The starting design is a 73-residue minibinder whose three helices lie against an Immunity MXAN-0049 protein domain-containing protein from Paenibacillaceae. All structures and binding effects described here are computed, not measured in a laboratory.

Target sequence: MRIWKIESDVKGYNSLQLVNFEDDQERYFGKFESLTPLQQNWGEVQVYTIEEGELSDLPHFWGYSKAMVMSEKAKKVLESKLSSCVEFLPLQHKEGKYYVLHVLSILQAVDYESALLRKLPSGLVVGFEKYAFKPEVIDGYNIFKVFLNERVYGTETFVSDEIKEIVEENNLKGFKFIEV

Starting design: QDEEDEILLDALLQIYKKKLRRLLERGDDPDVIDDIIELFADLLDEVFDNDDGDIRYRIRQAHRRLSFVMDFI

The predicted pose of the binder on its target:
């Protein structure tokens, strides 16, 4: 089973920022580490193109680093495979429709016997030198995040081969997949 | 270079200042706070020390790298 880290391809593509960065980050994105659905209380969250470029279906998002943003095209293509694990929350943009993804599938999947963690001099764990996940935990998930010790490792998101293939088959632009 | 570069640098700085303020208000370990300050200084050095013409790309990479660290805090 291959697992891919999914990221925005930033080279040559547009990127998005929150219009009301301080207020909306606190009001709406402060709850993203919660496993509770946010759709019922989701308001009008405005974004703008902070950096012009080719139109990405997964533009780099300056508003909240733990969340990915998809174009309407990407949402329509991926929704049937992701909706059991993700909320698609609308973002208001002058020139198109975008959705931020709230990933609800957060798994205790790290194999600490095989993984190598990256640490800063203070001892702060900031990620992985080597990824290792428990196959029996991740089996059947098309998209997920992981706990790292007692915290959500929120800035990285992992996807199945099926998601990677759908993105490529539908010619979605601006995605990058890194095998882990 | 000019206004677009400054807009992206301001966005990066805004994120750093907000995260650092949160750490200070929380009363985190001074050694962790020092690590974050040094990390940001190193990221800025990397943005400005390259003579390549694609500073926008380097600023976006700095944002990604800062976010990996800051979001654990």
């Amino acid at each position: 089973m291959r697992i891919w880290k999914i990221e925005s391809d930033v080279k040559g593509y547009n990127s998005l920022q929150l219009v009301n960065f301080e207020d909306d980050q606190e009001r709406y994105f402060g709850k993203f580490e919660s496993l509770t659905p946010l759709q019922q209380n989701w308001g009008e969250v405005q974004v703008y193109t902070i950096e012009e470029g080719e139109l990405s279906d997964l533009p780099h998002f300056w508003g909240y680093s733990k969340a990915m943003v998809m174009s309407e095209k990407a949402k329509k293509v991926l929704e049937s495979k992701l909706s059991s694990c993700v909320e698609f929350l609308p973002l208001q943009h002058k020139e198109g429709k975008y959705y931020v993804l709230h990933v609800l599938s957060i798994l205790q999947a790290v194999d600490y016997e095989s993984a190598l963690l990256r640490k800063l001099p203070s001892g702060l764990v900031v990620g992985f030198e080597k990824y290792a996940f428990k196959p029996e935990v991740i089996d059947g998930y098309n998209i997920f995040k992981v706990f790292l010790n007692e915290r959500v490792y929120g800035t990285e998101t992992f996807v199945s081969d099926e998601i990677k293939e759908i993105v490529e088959e539908n010619n979605l632009k601006g995605f990058k997949f890194i095998e882990v | 270079q000019d206004e677009e570069d400054e807009i992206l640098l301001d966005a990066l700085l805004q994120i750093y200042k907000k995260k650092l303020r949160r750490l200070l208000e929380r009363g985190d370990d001074p050694d962790v706070i020092d690590d974050i300050i040094e990390l940001f200084a190193d990221l800025l050095d990397e943005v400005f020390d390259n003579d390549d013409g694609d500073i926008r790309y380097r600023i976006r990479q700095a944002h990604r790298r800062l976010s990996f660290v800051m979001d654990f805090i």

The binder's first helix runs past the target's Ile50, Trp62 and Glu22. Its second meets the target loop around Ser122, and its third stretches from the target's Glu51 and Val10 to Val126 and Tyr153. Each design below edits the incumbent, the best binder so far, and edits carry forward only when their design replaces it.

Binder Ile73, the last residue, rests against target Leu124. Is binding gained or reduced by changing isoleucine 73 to tyrosine?

Prediction: Neither; it is about the same, and the incumbent stays. Tyrosine meets the same leucine, so its ring and hydroxyl seem to add little.

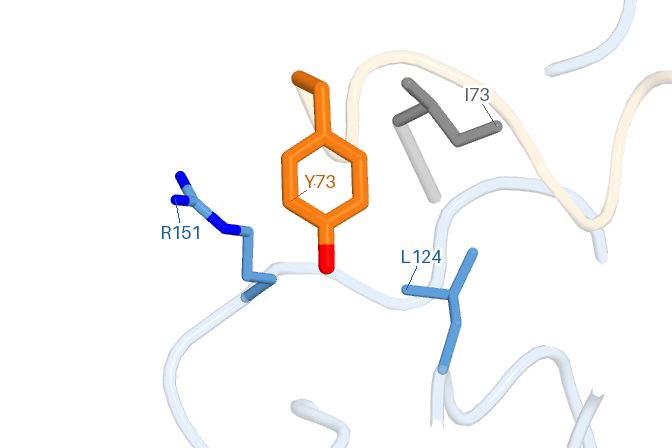
Isoleucine 73 to tyrosine, with the old side chain gray, the new one orange, and target Leu124 and Arg151 blue. Dashes in these pictures mark polar contacts in a single prediction; the text counts only contacts that most of the models share.

In the third helix, binder Arg60 lies against the target's Val10, His60 and Trp62, forms a salt bridge with its Glu51, and hydrogen bonds to its backbone at Val10 and Tyr13. What is the expected outcome of arginine 60 to lysine?

Prediction: Probably much improved binding, making this the incumbent. Lysine keeps all of these contacts except the Tyr13 bond and sits closely against target Glu51, as binder Glu4 now does too. A more compact positive group may fit this site better.

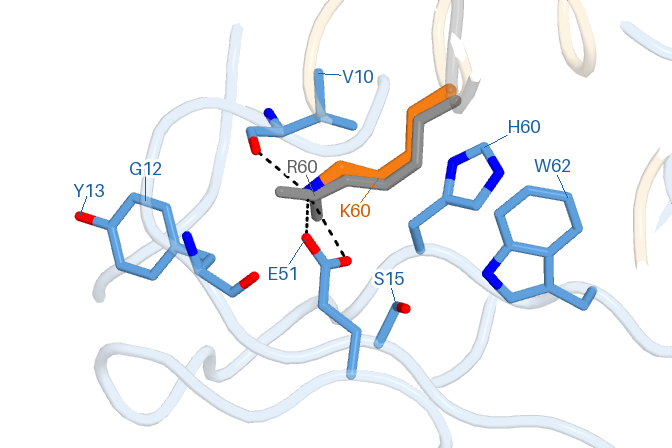
Arginine 60 to lysine, among target Val10, Tyr13, Glu51, His60 and Trp62.

In the first helix, binder Leu8 nestles against target Ile50, Glu51 and Trp62, while binder Ile15 grazes target Phe21 and Trp62. Do leucine 8 to tyrosine and isoleucine 15 to tryptophan make the association less stable?

Prediction: Yes, far less stable, and both edits are dropped. The tyrosine loses contact with target Trp62, and the tryptophan only skims the surface. Bulky rings may fit this face poorly, though either edit could be responsible.

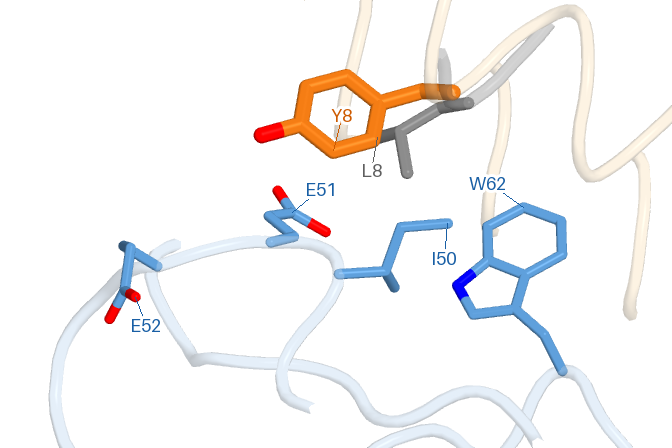
Leucine 8 to tyrosine, beside target Ile50, Glu51 and Trp62.

Near the start of that helix, binder Glu4 touches target Glu51 despite their like charges and hydrogen bonds to the backbone of target Glu52. Binder Leu12 brushes target Trp62. Is a design with glutamate 4 to lysine and leucine 12 to alanine better than, worse than or the same as the incumbent?

Prediction: Worse, so neither is kept. The alanine contacts target Trp62, but the lysine finds no lasting partner, and binder Arg56 loses its salt bridge to target Glu51. These lost links may explain the pair's cost.

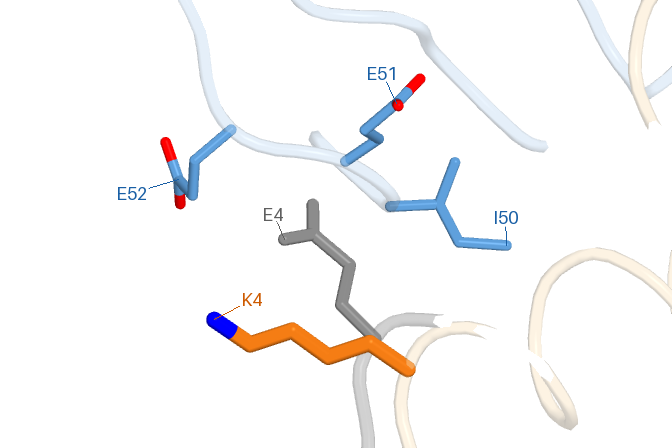
Glutamate 4 to lysine, near target Ile50, Glu51 and Glu52.

Binder Ser67, in the third helix, only just reaches target Ser65 and Thr155. Any binding benefit from serine 67 to asparagine?

Prediction: No benefit, no harm, and serine stays. Asparagine hydrogen bonds to target Ser65, but that bond may merely replace one with water.

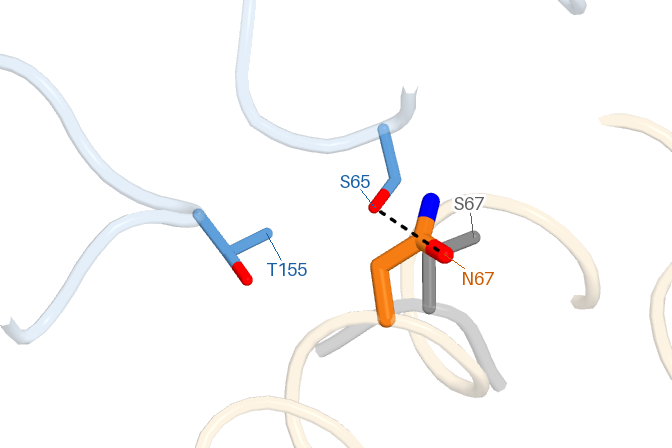
Serine 67 to asparagine, with target Ser65 and Thr155.

One turn along, binder Asp71 hydrogen bonds to target Ser65 and leans on target Lys66. Does the design lose affinity with aspartate 71 to glutamate?

Prediction: No, modelled affinity is preserved, and the incumbent stands. The longer side chain reaches target Tyr153 and Thr155 and trades the Ser65 bond for one to the target backbone at Gly154. It also nears the negative target Glu33, so gains and costs may cancel.

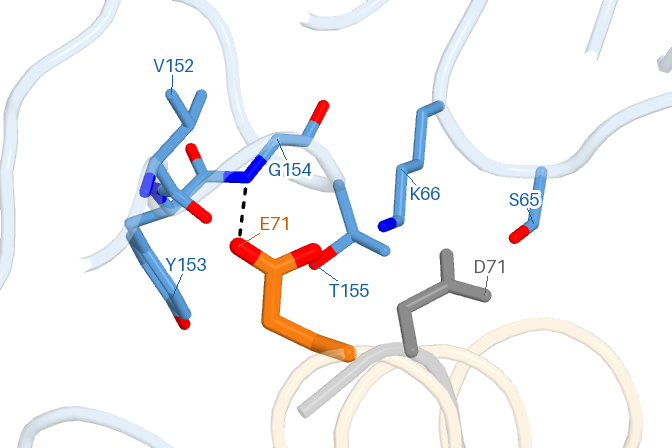
Aspartate 71 to glutamate, with target Ser65, Lys66, Tyr153, Gly154 and Thr155.

In the first helix, binder Lys18 pairs with target Glu22 and hydrogen bonds to target Gln25, while binder Arg22 hardly reaches target Glu26. Is binding gained or reduced with lysine 18 to tyrosine and arginine 22 to lysine?

Prediction: Gained, by a wide margin, and both edits carry forward. The tyrosine lies across target Phe21, Glu22 and Gln25 and hydrogen bonds to target Glu26, with which the new lysine forms a salt bridge. A broad ring beside a charge pair plausibly suits this target helix, though the two contributions cannot be separated.

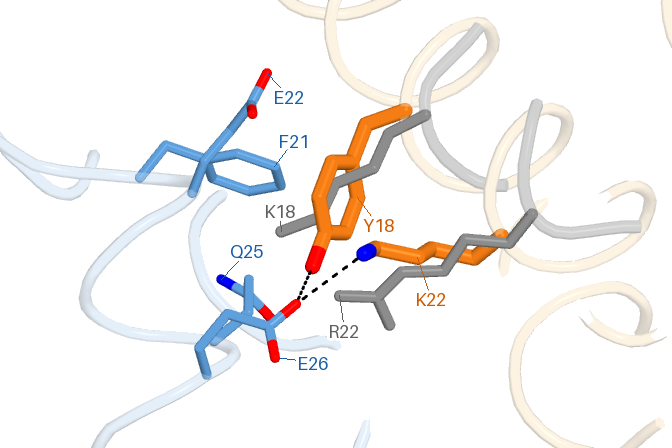
Lysine 18 to tyrosine and arginine 22 to lysine, facing target Phe21, Glu22, Gln25 and Glu26.

Binder Ala11, in the first helix, sits against target Trp62, and binder Ile36, in the second, grazes target Leu120. What is the expected outcome of alanine 11 to proline with isoleucine 36 to leucine?

Prediction: Probably diminished binding, so both are discarded. Proline touches target Ile50 and Trp62, but binder Ile7 leaves Ile50, and the leucine makes no consistent contact. Proline lacks the backbone hydrogen needed for helical bonding and may distort the helix, although it is not tested alone.

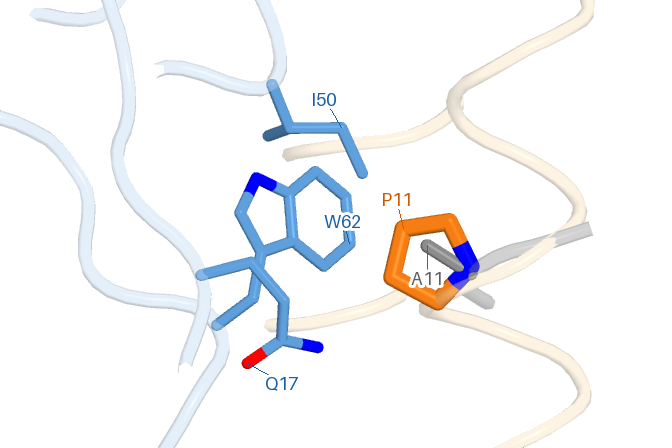
Alanine 11 to proline, near target Gln17, Ile50 and Trp62.

In the second helix, binder Asp35 touches target Leu120 and Pro121 and hydrogen bonds to both the side chain and backbone of target Ser122. Does aspartate 35 to arginine make the association less stable?

Prediction: Yes, it becomes less stable, and aspartate stays. Arginine has no steady hold on the target. This loop apparently favors a short hydrogen bond acceptor over a long, positive donor.

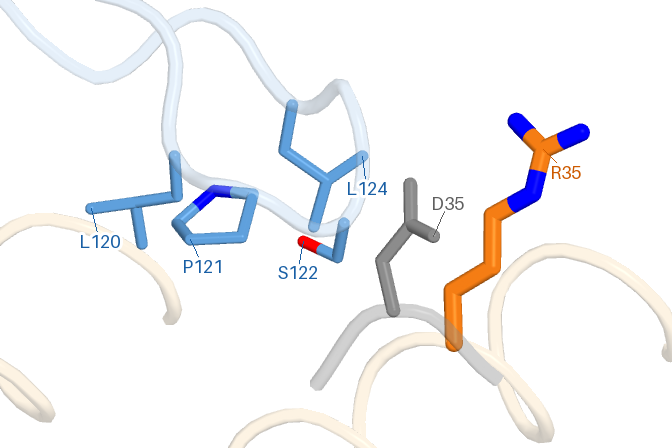
Aspartate 35 to arginine, beside target Leu120, Pro121 and Ser122.

In the third helix, binder Lys60 pairs with target Glu51, while binder Arg64 pairs with target Glu7 and bonds to the target backbone at Ser8. Is binding better, worse or the same with lysine 60 to glutamate and arginine 64 to lysine?

Prediction: Far worse, and the incumbent remains. The glutamate loses the contacts of Lys60 and puts a negative charge near target Glu51. The new lysine keeps the Glu7 bridge but not the Ser8 bond. Charge reversal is the likelier cause, though both edits may contribute.

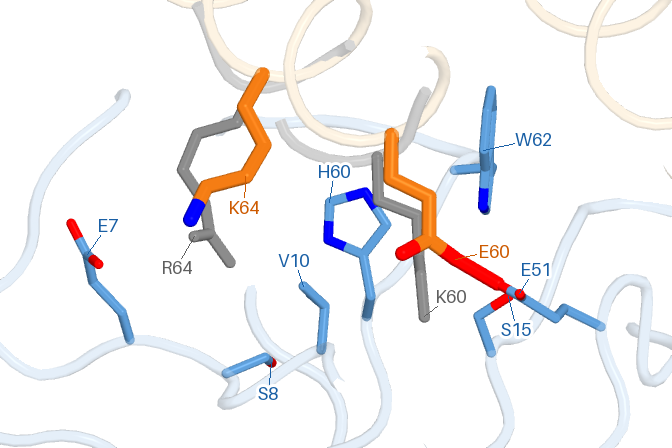
Lysine 60 to glutamate and arginine 64 to lysine, with target Glu7, Ser8, Val10, Glu51 and His60.

Binder Arg21, in the first helix, forms a salt bridge with target Glu22, and binder Lys60 sits among target Val10, Glu51, His60 and Trp62. Any binding benefit from arginine 21 to leucine with lysine 60 to arginine?

Prediction: None. The pair is a large predicted liability and is dropped. Leucine loses the Glu22 bridge, while arginine still bridges to Glu51 but lies less snugly against it. This fits the earlier preference for lysine at position 60, and the lost bridge may add to the cost.

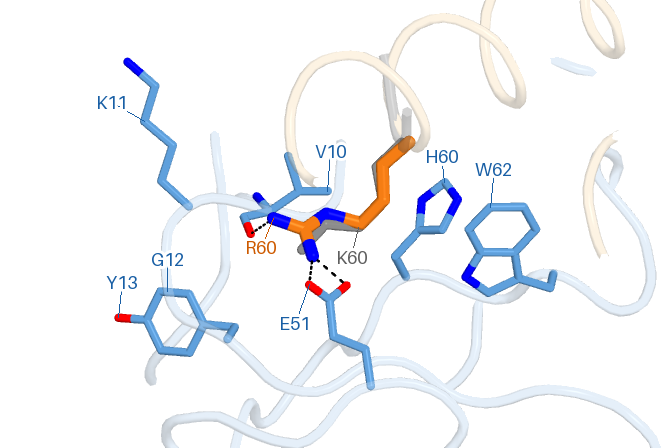
Lysine 60 to arginine, among target Val10, Glu51, His60 and Trp62.

Binder Arg64 holds target Glu7 and Ser8, and binder Val69, further along the third helix, contacts target Leu120 and Val126. Does a design with arginine 64 to tryptophan and valine 69 to phenylalanine lose affinity?

Prediction: Yes, computed affinity falls sharply, and neither edit is kept. Phenylalanine retains valine's partners and adds target Arg118, but tryptophan only brushes target Glu7 and Thr155. Losing arginine's salt bridge and backbone bond is a plausible cause, though not an isolated one.

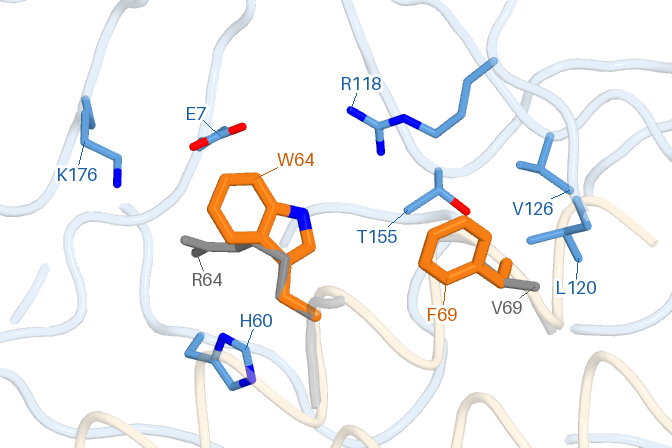
Arginine 64 to tryptophan and valine 69 to phenylalanine, with target Glu7, Arg118, Leu120, Val126 and Thr155.

In the incumbent, binder Glu4 lightly touches target Glu52. Binder Phe72, late in the third helix, is surrounded by target Val125, Val126, Leu148 and Arg151 through Tyr153. Is binding gained or reduced with glutamate 4 to aspartate and phenylalanine 72 to glutamine?

Prediction: Neither; it is essentially unchanged, so the incumbent holds. Aspartate has no regular partner. Glutamine keeps target Val126, Tyr153 and a backbone bond to target Arg151, and its new hydrogen bond to target Thr155 may help offset the missing ring.

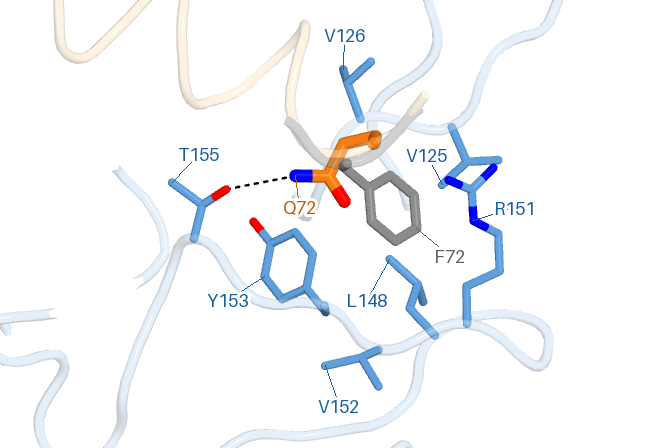
Phenylalanine 72 to glutamine, among target Val126, Leu148, Arg151, Tyr153 and Thr155.

Binder Val32, in the second helix, rests on target Leu124, and binder Asp71 engages target Ser65 and Lys66. What is the expected outcome of valine 32 to glutamine with aspartate 71 to alanine?

Prediction: Probably weaker binding, and both are set aside. Glutamine scarcely reaches Leu124. Alanine touches target Thr155 and keeps a backbone bond to Lys66 but loses the bond to Ser65. Either the nonpolar contact or the hydrogen bond could be the important loss.

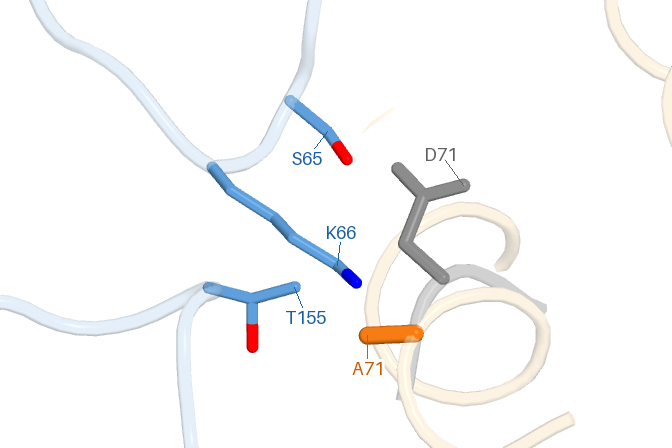
Aspartate 71 to alanine, beside target Ser65, Lys66 and Thr155.

In the third helix, binder Tyr57 lies against target Val10 and Lys11, and binder Phe68 against target Thr155 and Glu156. Do tyrosine 57 to valine and phenylalanine 68 to lysine make the association less stable?

Prediction: No, it becomes more stable, and this design becomes the incumbent. Valine keeps both of tyrosine's partners, while lysine forms a salt bridge with Glu156 despite the nearby target Lys5. That charge pair may explain the gain, but the valine could share the credit.

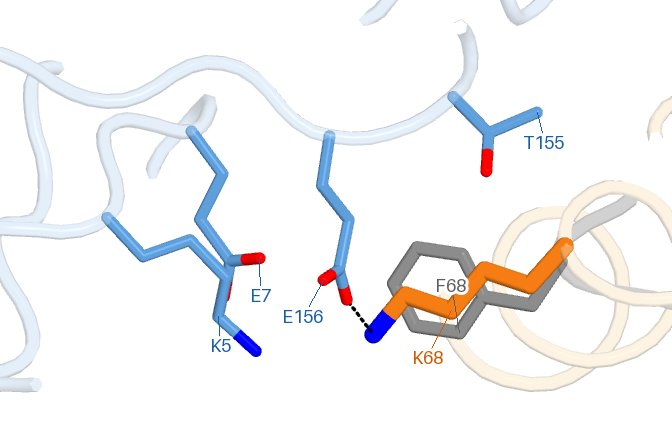
Phenylalanine 68 to lysine, with target Lys5, Glu7, Thr155 and Glu156.

Binder Glu4 now touches target Glu51 and hydrogen bonds to the target backbone at Glu52. Is binding better, worse or the same with glutamate 4 to methionine?

Prediction: About the same, so glutamate stays. Methionine keeps the Glu51 contact without the hydrogen bond, suggesting that the bond adds little overall.

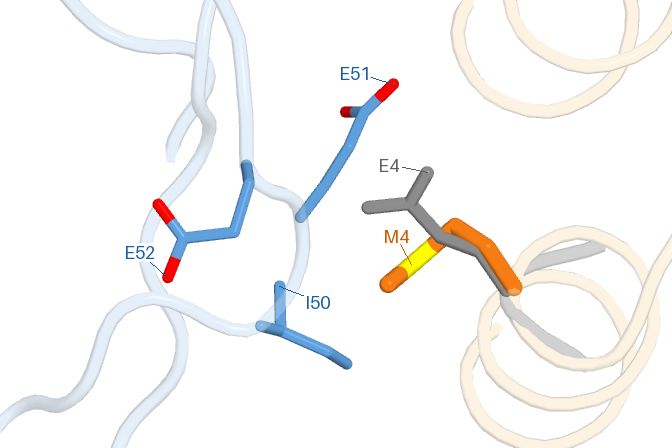
Glutamate 4 to methionine, near target Ile50, Glu51 and Glu52.

The best design overall carries arginine 60 to lysine, lysine 18 to tyrosine, arginine 22 to lysine, tyrosine 57 to valine and phenylalanine 68 to lysine. It is predicted to bind far better than the starting design, with a confidently modelled interface.

Final design: QDEEDEILLDALLQIYKYKLRKLLERGDDPDVIDDIIELFADLLDEVFDNDDGDIRVRIKQAHRRLSKVMDFI

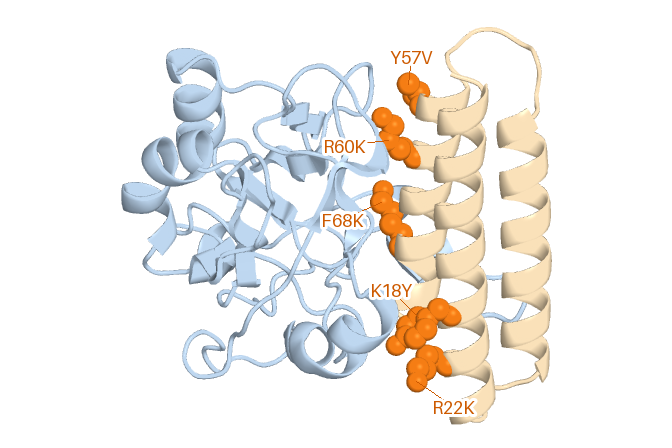
The whole final complex, with the target pale blue, the binder pale orange and side chains that differ from the start as orange spheres.

What does this target want from a binder? The predictions favor positive side chains that reach its glutamates. The clearest case is binder Lys60 at target Glu51, where lysine far outperforms arginine. Binder Arg64, Lys68, Arg21 and Lys22 pair with target Glu7, Glu156, Glu22 and Glu26 respectively, though their support comes from combined edits. The predictions also favor a short acceptor, binder Asp35, at target Ser122. The favored nonpolar surface sets the ring of binder Tyr18 against target Phe21, and the aliphatic binder Leu8, Ala11 and Ile15 around target Trp62.

Binder positions 67, 72 and 73 tolerate the replacements tried, position 71 accepts either acid, and position 4 accepts aspartate or methionine. The predictions argue against arginine at binder positions 35 and 60. With less certainty, because the edits come in pairs, they also discourage an acid at 60, proline at 11, large rings at 8 and 15, and giving up the salt bridges at 21 and 64.